# Redesigning an Antibody Fv Against UPF0102 Protein GX125_07810

The target is UPF0102 protein GX125_07810 from Bacteroidales bacterium.

Target sequence: METARMKLGRLGEGAACEFLTQRGQTVIERNCRKGRLEIDIVTLDRNGVHFVEVKSRTAPVMAAPEENVTLCKQKKMAQAALRYLNTSKDERLKGDLEVNFDIVAVTFAGEKTLIDYFPNAFIPLYT

Starting antibody Fv, VH and VL, each numbered sequentially along its chain: VH: EVQLVQSGPELKKPGASVKVSCKASGYRFRLSFLNWVRQAPGQGLEWMGWILILFNEPTYADDFKGRFVFSLDTSVSTAYLQISSLKAEDTAVYYCERDDPVDNWGQGTLVTVSS VL: DIQVTQSPSSLSASVGDRVTITCITSTDVDGDLNWYQQKPGKVPKLLISGASELQPGVPSRFSGSGSGTDFTLTISSLQPEDVATYYCLQDYGLTETFGQGTKVEIK

Computed backbone of the complex, before any changes:
């Protein structure tokens, strides 16, 4: 049985993928959580490869502070991203690439879905 | 074929500086983490820190904040470890190591600090 | 920095013996603990990542287990070529920490 939190995450990821696609990004991978690899969405566009963290929530808690990604989590995301790039057989990922770490916040407010996109929201090792 | 080739052994006096190089080949240098690891003679391994090459951002273990500086020259796929104000206890083999799915170590650089 | 305590510091065993090496971390590192082998005069070599993932080319007599704070490296049947010093490494934190090492010798 899917919990409410699991359903919220699944729906948020779906909404984020649709949003990113409509912005001209190509979805390469979704829900990349094999073993210790934790990447919600991987996309590609003219600005390079994007490793996207999806944050999902339900209104009315719309003013809640955005949770900071800890330096440890940033390190793990960077490690996962670089391993993904260095083991991928996708020819589009074999060149010299710009690498972007983005956040998509998805808020479900009744019938509305509100999306906030933060490209390059963090660089895992800056601080 | 991935290779990390380090500079040769160094003999230094206390108070001097040394710069160890680590030249990488066989992979996308920019898309990697590079670790620095120290091993004093007859002692265990010490993790010194790492650098994310893509963003030129180092992180140091607590004991290595200060006199130890990581740097890069991406035009020649080379990472550097600089140690200033050398002390006798800095005598060790210094390794660079690639942080990726396949583990790769440089051959090590012996730095000897002696009066 | 996270503290890592490795035991024993050294051991002697006969060929064919089962060998167990333990690492305990000061805080929960989930499964982010790796095992390295360093043979005399050689550079270190990664054996196991993520507590239990055996690296390519590493003999199946090596295995890793544990999670949280308690981790074990096991050699099911010690061979002469396994004479080495073994190190665990936590890579959960922003910084990483080696255990002090376990020297393994043949009786």
């Amino acid at each position: 049985m899917e919990t409410a939190r699991m359903k919220l995450g699944r729906l948020g990821e779906g909404a984020a993928c649709e949003f990113l696609t409509q912005r001209g990004q190509t979805v390469i991978e979704r829900n990349c959580r094999k073993g210790r690899l934790e990447i919600d969405i991987v996309t590609l566009d003219r600005n390079g490869v994007h490793f996207v963290e999806v944050k999902s929530r339900t209104a009315p808690v719309m003013a809640a502070p955005e949770e900071n990604v800890t330096l440890c989590k940033q390190k793990k995301m960077a490690q996962a991203a670089l391993r993904y790039l260095n083991t991928s057989k996708d020819e589009r990922l074999k060149g010299d690439l710009e690498v972007n770490f983005d956040i998509v916040a998805v808020t479900f407010a009744g019938e509305k879905t509100l999306i906030d996109y933060f490209p390059n929201a963090f660089i895992p090792l800056y601080t | 074929e991935v290779q990390l080739v380090q500079s040769g052994p160094e003999l230094k006096k206390p108070g001097a500086s040394v710069k160890v190089s680590c030249k990488a080949s066989g992979y996308r240098f920019r898309l990697s983490f590079l670790n620095w690891v120290r091993q004093a003679p007859g002692q265990g391994l010490e993790w010194m820190g790492w650098i994310l090459i893509l963003f030129n951002e180092p992180t140091y273990a607590d004991d290595f904040k200060g006199r130890f500086v990581f740097s890069l020259d991406t035009s020649v796929s080379t990472a550097y470890l600089q140690i200033s104000s050398l002390k006798a206890e800095d005598t060790a083999v210094y390794y660079c190591e690639r942080d990726d799915p396949v583990d790769n170590w440089g051959q090590g650089t012996l730095v000897t600090v002696s009066s | 920095d996270i503290q890592v305590t490795q035991s024993p510091s050294s051991l002697s065993a006969s060929v064919g013996d089962r060998v167990t090496i333990t690492c305990i971390t000061s805080t929960d590192v989930d499964g982010d603990l790796n095992w390295y082998q360093q043979k005399p005069g050689k550079v270190p070599k990664l054996l196991i990542s993520g507590a239990s993932e055996l690296q390519p080319g590493v003999p199946s007599r090596f295995s890793g287990s544990g999670s949280g704070t308690d981790f074990t490296l096991t050699i099911s049947s010690l061979q002469p070529e396994d004479v080495a010093t073994y190190y665990c490494l936590q890579d959960y934190g922003l910084t990483e920490t080696f255990g002090q090492g376990t020297k393994v010798e043949i009786k």

Every structure here is a computed model, and every statement that binding improves or worsens is likewise a calculation, not a laboratory measurement.

## Trial 1: VH L52I

The first substitution is L52I in CDR-H2 of VH. In summary, the prediction is a neutral change, and the working design keeps Leu52.

Leu52 begins with only a marginal contact to the target's Leu82. Ile52 has no steady target contact of its own, and VH Phe33 no longer rests against the target's Ala78. Leucine and isoleucine are similar in size and both nonpolar, which probably explains why so little changes.

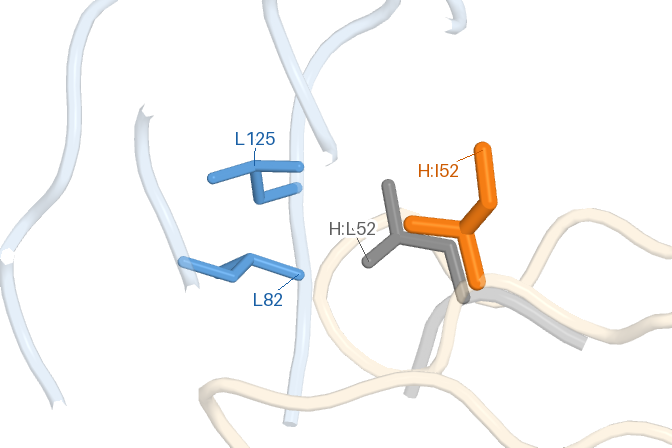
Close-up of L52I in VH, with the old side chain in gray, the new one in orange, and target residues Leu82 and Leu125 in blue. The close-ups each come from a single predicted structure, whose polar contacts are dashed; some don't hold up in repeat predictions, and the text doesn't count them.

## Trial 2: VH L52E

The same position now receives a charged residue: L52E in VH. Given this substitution, the model expects binding to be greatly diminished, so Leu52 stays.

Leu52 sits lightly beside the target's Leu82. With Glu52, the modelled complex no longer settles into a dependable arrangement, so no new contacts can be read from it. A plausible reason is that a negative charge is poorly suited to nonpolar surroundings, where it gives up water without gaining a partner. Set beside L52I, the result suggests that this position tolerates a change of shape far better than a change of polarity.

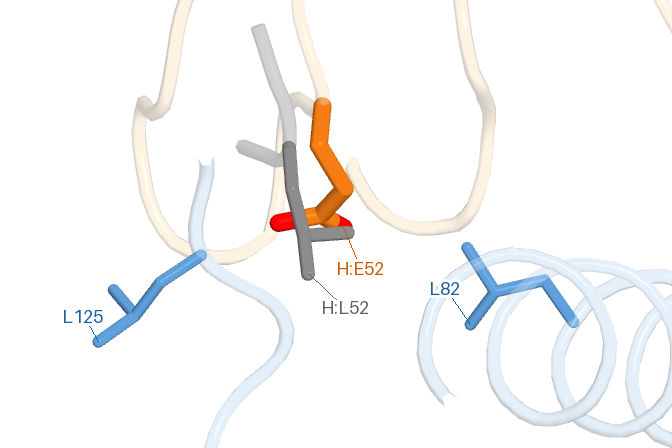
Close-up of L52E in VH, with target residues Leu82 and Leu125.

## Trial 3: VL G31R

Attention moves to CDR-L1 of VL, where G31R replaces the smallest residue with a long, positively charged one. The predicted effect on affinity is none, and the working design is unchanged.

Gly31 only grazes the target's Arg36, and Arg31 finds no steady contact. Its positive charge would be expected to gain little beside another arginine. Around it, VL Asp91 forms a salt bridge with Arg36 and VL Leu94 packs against the target's Lys75, while VL Glu96 loses its salt bridge with Lys75. These gains and losses may roughly cancel.

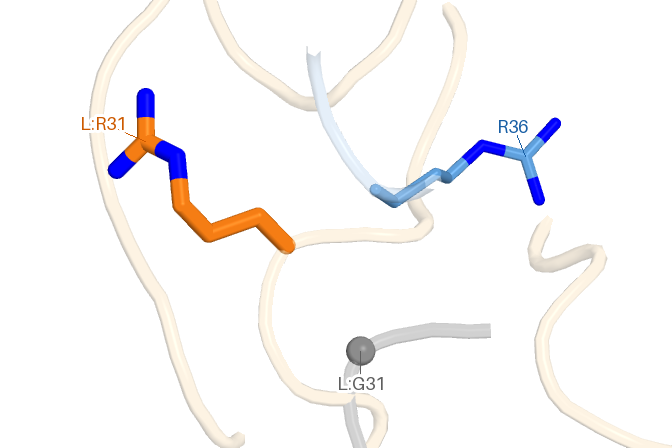
Close-up of G31R in VL, with target residue Arg36.

## Trial 4: VL G93S

In CDR-L3 of VL, G93S adds a small polar side chain. The prediction flags a possible no-op for affinity, and Gly93 is kept.

The backbone of Gly93 hydrogen-bonds to the target's Lys75. Ser93 loses that bond and only brushes Lys76. Elsewhere, VL Leu94 shifts from Leu71 to Lys75, VL Asp32 loses its salt bridge with Lys76, and VH Thr59 gains a hydrogen bond to Lys75. VH Phe55 exchanges Ile123 for Pro124. The new contacts may compensate for the lost ones.

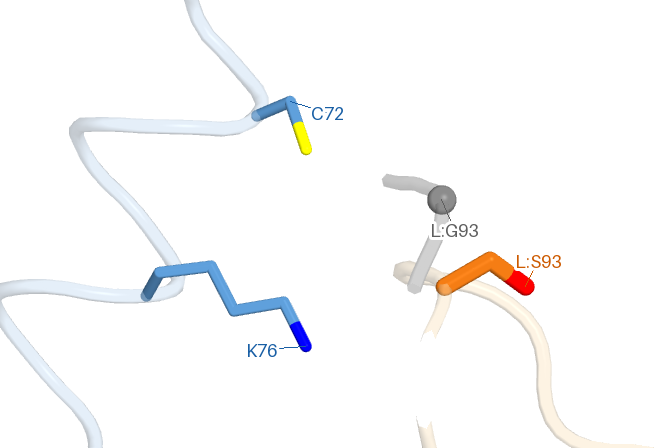
Close-up of G93S in VL, with target residues Cys72 and Lys76.

## Trial 5: VH F55N

The next substitution, F55N in CDR-H2 of VH, exchanges a large aromatic side chain for a smaller polar one. In summary, the prediction is an improvement. Asn55 is carried forward into the working design.

Phe55 packs against the target's Phe101 and Ile123. Asn55 keeps the contact with Ile123 but gives up Phe101. On contacts alone this looks like a loss, so the listed interactions do not explain the predicted gain. The lesson is a cautious one: a large aromatic residue touching nonpolar neighbors is not necessarily the best choice.

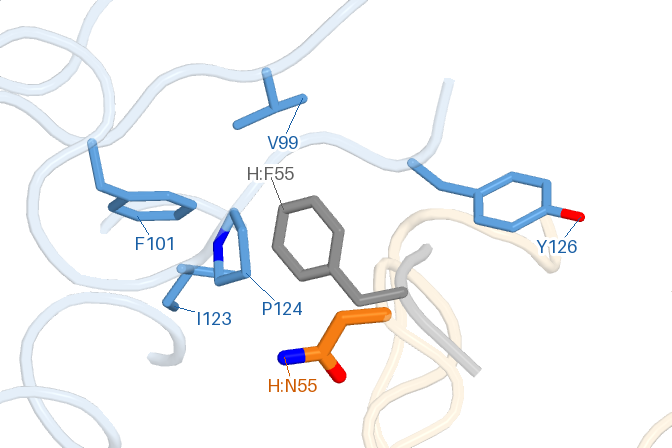
Close-up of F55N in VH, with target residues Val99, Phe101, Ile123, Pro124 and Tyr126.

## Trial 6: VL G93P

With Asn55 in place, G93P in VL tests a rigid, nonpolar residue in CDR-L3. Given this substitution, the model expects binding to be unaltered, and Gly93 remains.

Gly93's backbone hydrogen bond to the target's Lys75 disappears, and Pro93 packs against Cys72 instead, joined there by VL Tyr92. Tyr92 loses its own backbone bond to Lys76. VL Glu96 loses its salt bridge with Lys75, but VL Asp91 forms one with the same lysine, and the backbone of VL Asp30 bonds to Arg36. Because an acidic residue still pairs with Lys75, the charge balance there may be largely preserved.

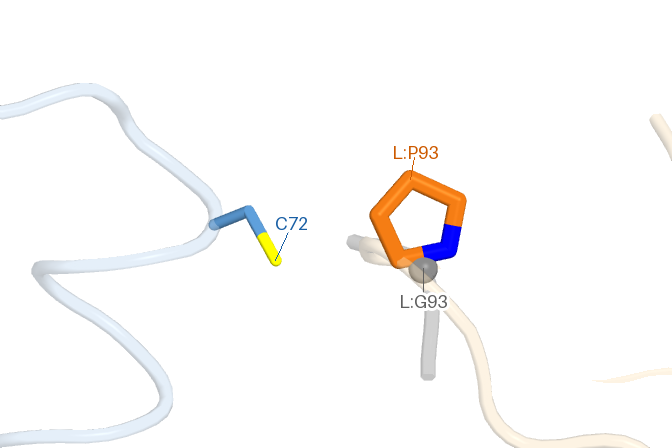
Close-up of G93P in VL, with target residue Cys72.

## Trial 7: VH R30V

R30V, in CDR-H1 of VH, replaces a positively charged side chain with a short nonpolar one. The predicted effect on affinity is strongly detrimental, and Arg30 is retained.

Arg30 forms a salt bridge with the target's Asp96, and its side chain also hydrogen-bonds to the backbone of Leu97. Val30 makes no steady contact. A new salt bridge between VL Asp91 and Lys76 does not rescue the prediction, while VH Pro101 loses Asn86 and VL Tyr92 loses its backbone bond to Lys76. The likeliest reason is that valine can neither pair with Asp96 nor replace the lost hydrogen bond.

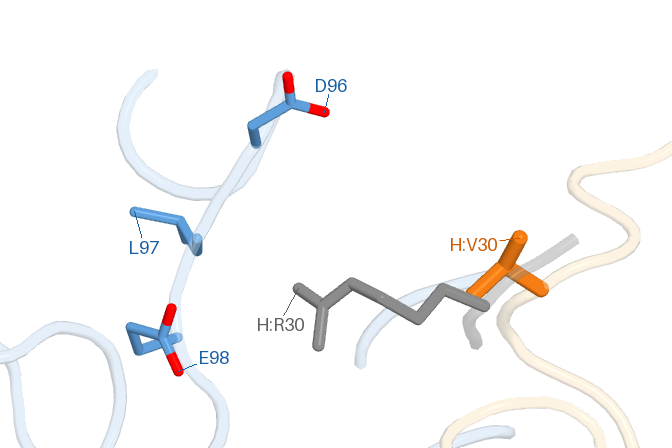
Close-up of R30V in VH, with target residues Asp96, Leu97 and Glu98.

## Trial 8: VH R30K + L31Y + F33M

Three substitutions enter CDR-H1 of VH together: R30K + L31Y + F33M. The prediction flags a possible no-op for affinity, so none is carried forward.

Lys30 reproduces both of Arg30's interactions, with the target's Asp96 and with the backbone of Leu97. Leu31 packs against Leu82 and Leu85; Tyr31 keeps Leu85, gives up Leu82, adds Val99, and its side chain hydrogen-bonds to the backbone of Leu97. The backbone bond from position 31 to Asn86 survives. Met33 still packs against Ala78, Gln79 and Leu82, as Phe33 does. The similar contacts fit a neutral result, but the combination cannot show whether one substitution offsets another.

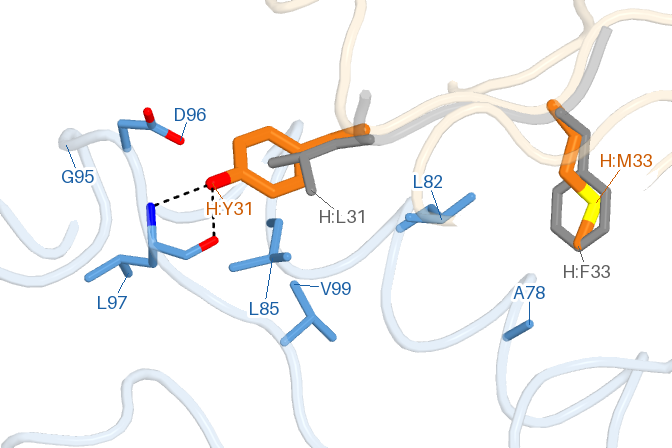
Close-up of L31Y and F33M in VH, with target residues Ala78, Leu82, Leu85, Gly95, Asp96, Leu97 and Val99.

## Trial 9: VH L31Y + E57V + D100S

L31Y returns in VH with two different partners, E57V in CDR-H2 and D100S in CDR-H3. In summary, the prediction is an improvement, and all three substitutions join Asn55 in the working design.

Tyr31 packs against the target's Leu82, Leu85 and Val99, keeps the backbone bond to Asn86, and adds a side-chain hydrogen bond to the backbone of Leu97. Glu57 has no steady contact in the preceding design, whereas Val57 packs against Leu125 and Tyr126. Asp100 gives up a salt bridge with Arg83, and Ser100 bonds to that arginine through its backbone. The added nonpolar contacts may outweigh the lost charge pair, but the three effects are not separated.

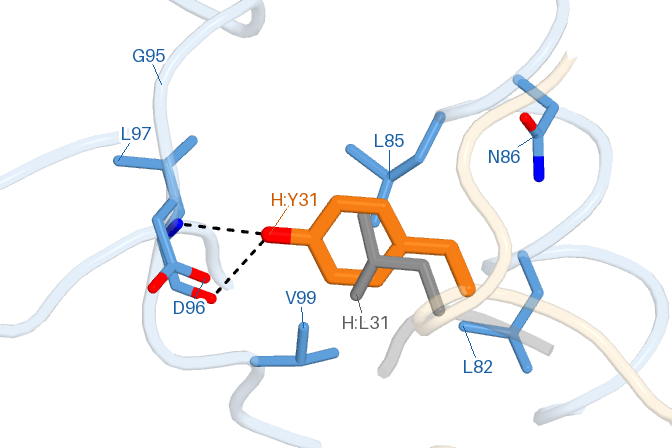
Close-up of L31Y in VH, with target residues Leu82, Leu85, Asn86, Gly95, Asp96, Leu97 and Val99.

## Trial 10: VH R30K

R30K is now tried alone in VH. Given this substitution, the model expects unaltered binding, and Arg30 stays.

Lys30 keeps the salt bridge with the target's Asp96 but loses the side-chain hydrogen bond to the backbone of Leu97. VH Arg28 gains packing against Asn86. The retained positive charge is the probable reason that lysine is tolerated where valine is not.

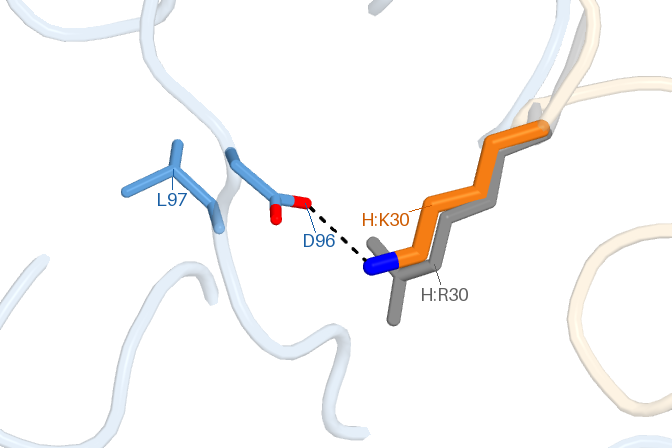
Close-up of R30K in VH, with target residues Asp96 and Leu97.

## Trial 11: VH L52I

L52I is repeated in VH, now in the altered surroundings of the working design. The predicted effect on affinity is again none, and Leu52 remains.

Leu52 now packs against the target's Pro124. Ile52 keeps that contact and adds Leu125, yet the prediction does not move. As before, one nonpolar side chain of similar size appears to serve about as well as the other.

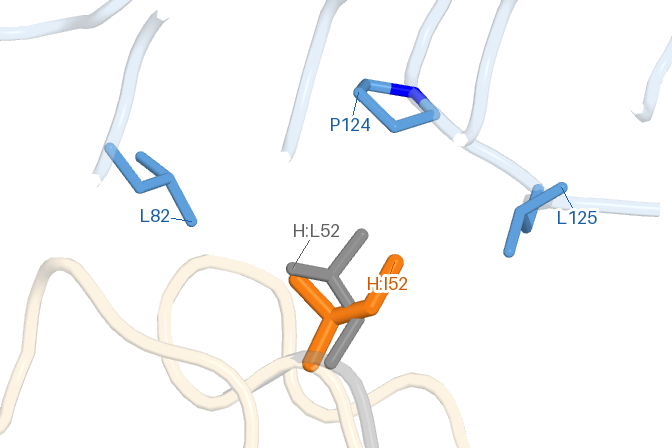
Close-up of L52I in VH, with target residues Leu82, Pro124 and Leu125.

## Trial 12: VH R30S + VH Y31H + VL G50A

This trial combines R30S + Y31H in CDR-H1 of VH with G50A in CDR-L2 of VL. The prediction flags a possible affinity loss, a clear one, and the working design is left alone.

Ser30 makes no steady contact, so the salt bridge with the target's Asp96 and the bond to the backbone of Leu97 both vanish. His31 keeps Leu82, Leu85 and the backbone bond to Asn86, but loses Val99 and Tyr31's bond to the backbone of Leu97. VL Ala50 gains packing against Arg36. The lost polar contacts in CDR-H1 may account for the decline, though the share of each substitution is unknown.

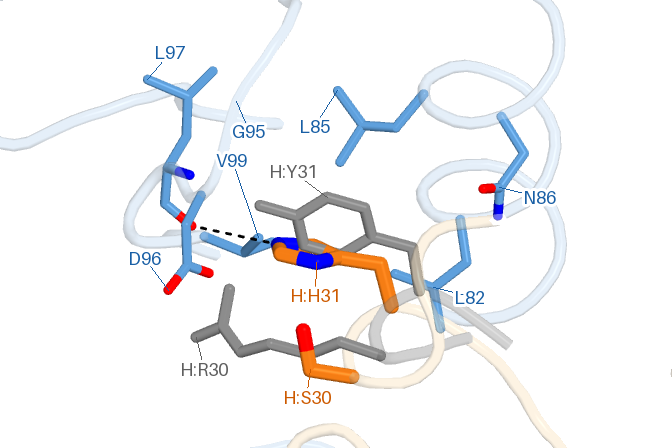
Close-up of Y31H and R30S in VH, with target residues Leu82, Leu85, Asn86, Gly95, Asp96, Leu97 and Val99.

## Trial 13: VH L52I + VH P101E + VL E96N

L52I + P101E in VH are joined by E96N in VL. In summary, the prediction is a neutral change, and none of the three is adopted.

Ile52 packs against the target's Leu125 rather than Pro124. Glu101 forms a salt bridge with Arg83, which Pro101 only skims, but the backbone bond from VH Ser100 to that arginine is lost. Asn96 replaces Glu96's salt bridge to Lys75 with a hydrogen bond, while VL Asp91 forms a salt bridge with the same lysine. Polar contacts are exchanged rather than simply added, which may explain the flat result.

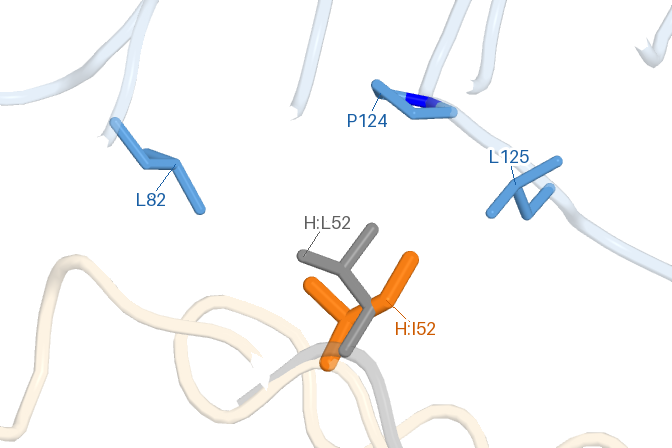
Close-up of L52I in VH, with target residues Leu82, Pro124 and Leu125.

## Trial 14: VH R30Y + VH L54I + VL G93D

R30Y + L54I in VH are combined with G93D in VL. Given these substitutions, the model expects binding to be unaltered, and the working design stands.

Tyr30 has no steady contact, so both of Arg30's interactions are gone. Ile54 keeps the target's Leu82 but loses Val99. Asp93 preserves the backbone bond to Lys75, and VL Tyr92 gains one to Lys76. The contacts do not clearly explain why losing Arg30 is tolerated here, and the other two substitutions may mask its cost.

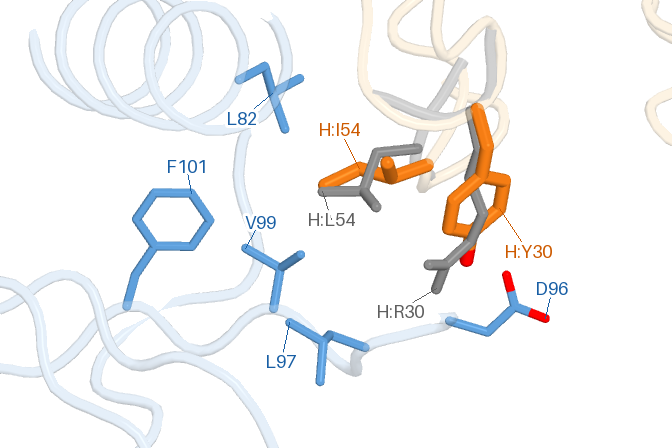
Close-up of L54I and R30Y in VH, with target residues Leu82, Asp96, Leu97, Val99 and Phe101.

## Trial 15: VH V57Q + VH P101E + VL G93S

V57Q + P101E in VH are tested with G93S in VL. The predicted effect on affinity is none, and no substitution is kept.

Gln57 still packs against the target's Tyr126 but loses Leu125. Glu101 again forms a salt bridge with Arg83 as the backbone bond from Ser100 disappears. Ser93 this time retains the backbone bond to Lys75. The new charge pair may offset the contacts given up.

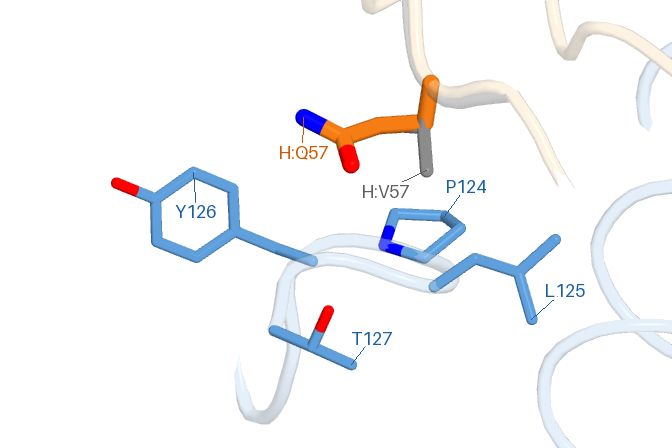
Close-up of V57Q in VH, with target residues Pro124, Leu125, Tyr126 and Thr127.

## Trial 16: VH F33M + VH L52I + VL G93S

F33M + L52I in VH accompany G93S in VL. The prediction flags a possible no-op for affinity, and the working design is retained.

Met33 keeps the target's Ala78, Gln79 and Leu82 but loses Leu125, which Ile52 picks up while still packing against Pro124. Ser93 maintains the backbone bond to Lys75. The nonpolar contact is largely redistributed, consistent with little net change.

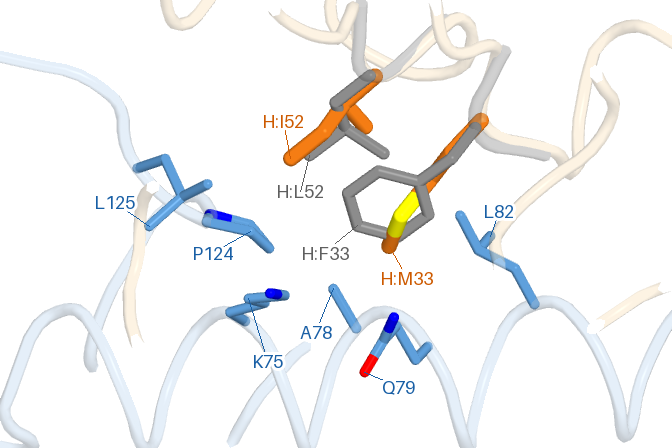
Close-up of F33M and L52I in VH, with target residues Lys75, Ala78, Gln79, Leu82, Pro124 and Leu125.

## Trial 17: VH D103S

D103S, in CDR-H3 of VH, exchanges an acidic side chain for a small polar one. In summary, the prediction is a neutral change, and Asp103 stays.

Neither Asp103 nor Ser103 makes a steady contact with the target. Small shifts bring VH Asn55 against Ile123 and VH Pro101 against Arg83. With no direct role at the interface, the position would be expected to have little influence.

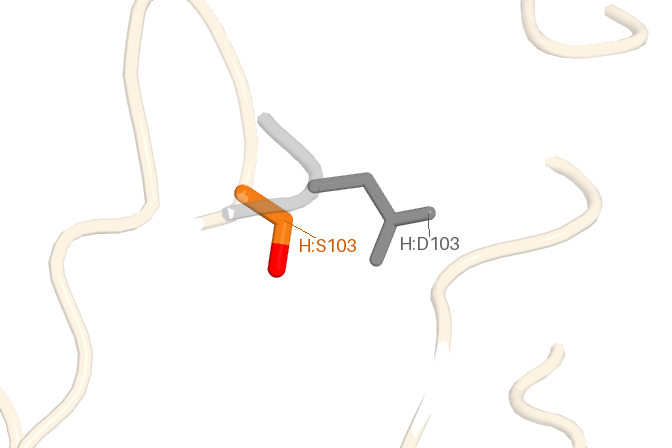
Close-up of D103S in VH, where no target residue lies close enough to be drawn.

## The final design

The overall best is the design established in Trial 9, carrying L31Y + F55N + E57V + D100S in VH and an unchanged VL. It is predicted to bind better than the starting Fv. In its final model, the side chain of Asn55 hydrogen-bonds to the backbone of the target's Pro124.

Final Fv, VH and VL: VH: EVQLVQSGPELKKPGASVKVSCKASGYRFRYSFLNWVRQAPGQGLEWMGWILILNNVPTYADDFKGRFVFSLDTSVSTAYLQISSLKAEDTAVYYCERDSPVDNWGQGTLVTVSS VL: DIQVTQSPSSLSASVGDRVTITCITSTDVDGDLNWYQQKPGKVPKLLISGASELQPGVPSRFSGSGSGTDFTLTISSLQPEDVATYYCLQDYGLTETFGQGTKVEIK

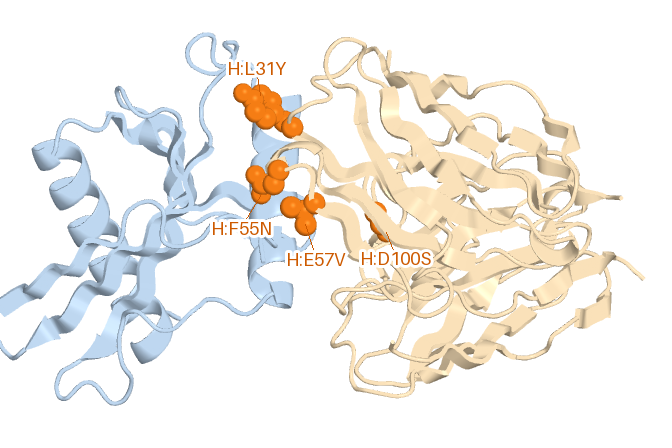
The whole final complex, with the target in pale blue, the binder in pale orange, and the side chains that differ from the start as orange spheres.

## What this target wants from a binder

The predictions favor a VH that joins nonpolar packing to a few well-placed polar contacts. At position 30, a positive charge facing the target's Asp96 is the safest choice: arginine and lysine perform alike, while valine is far worse. Tyrosine passes within a combination, so the charge is not proven indispensable. At position 31, tyrosine can reach nonpolar residues and the backbone of Leu97 together, but its benefit is never isolated.

Position 52 calls for a nonpolar side chain. Leucine and isoleucine are interchangeable in the predictions, and glutamate is the choice to avoid. Position 33 accepts phenylalanine or methionine, though methionine is tested only in combinations. At position 55, asparagine is favored over phenylalanine, a result that stands on its own even if its cause is unclear. Valine at 57 and serine at 100 belong to a favorable set, without proof that either helps alone.

In VL, acidic residues suit the target's basic patch of Arg36, Lys75 and Lys76, and their pairings can shift without much predicted cost. Position 93 is permissive: serine and proline are neutral alone, and aspartate is neutral in a combination. The broad advice is to keep the nonpolar center free of unpaired charge, match charges at the edges, and not assume that an added contact will improve the predicted affinity.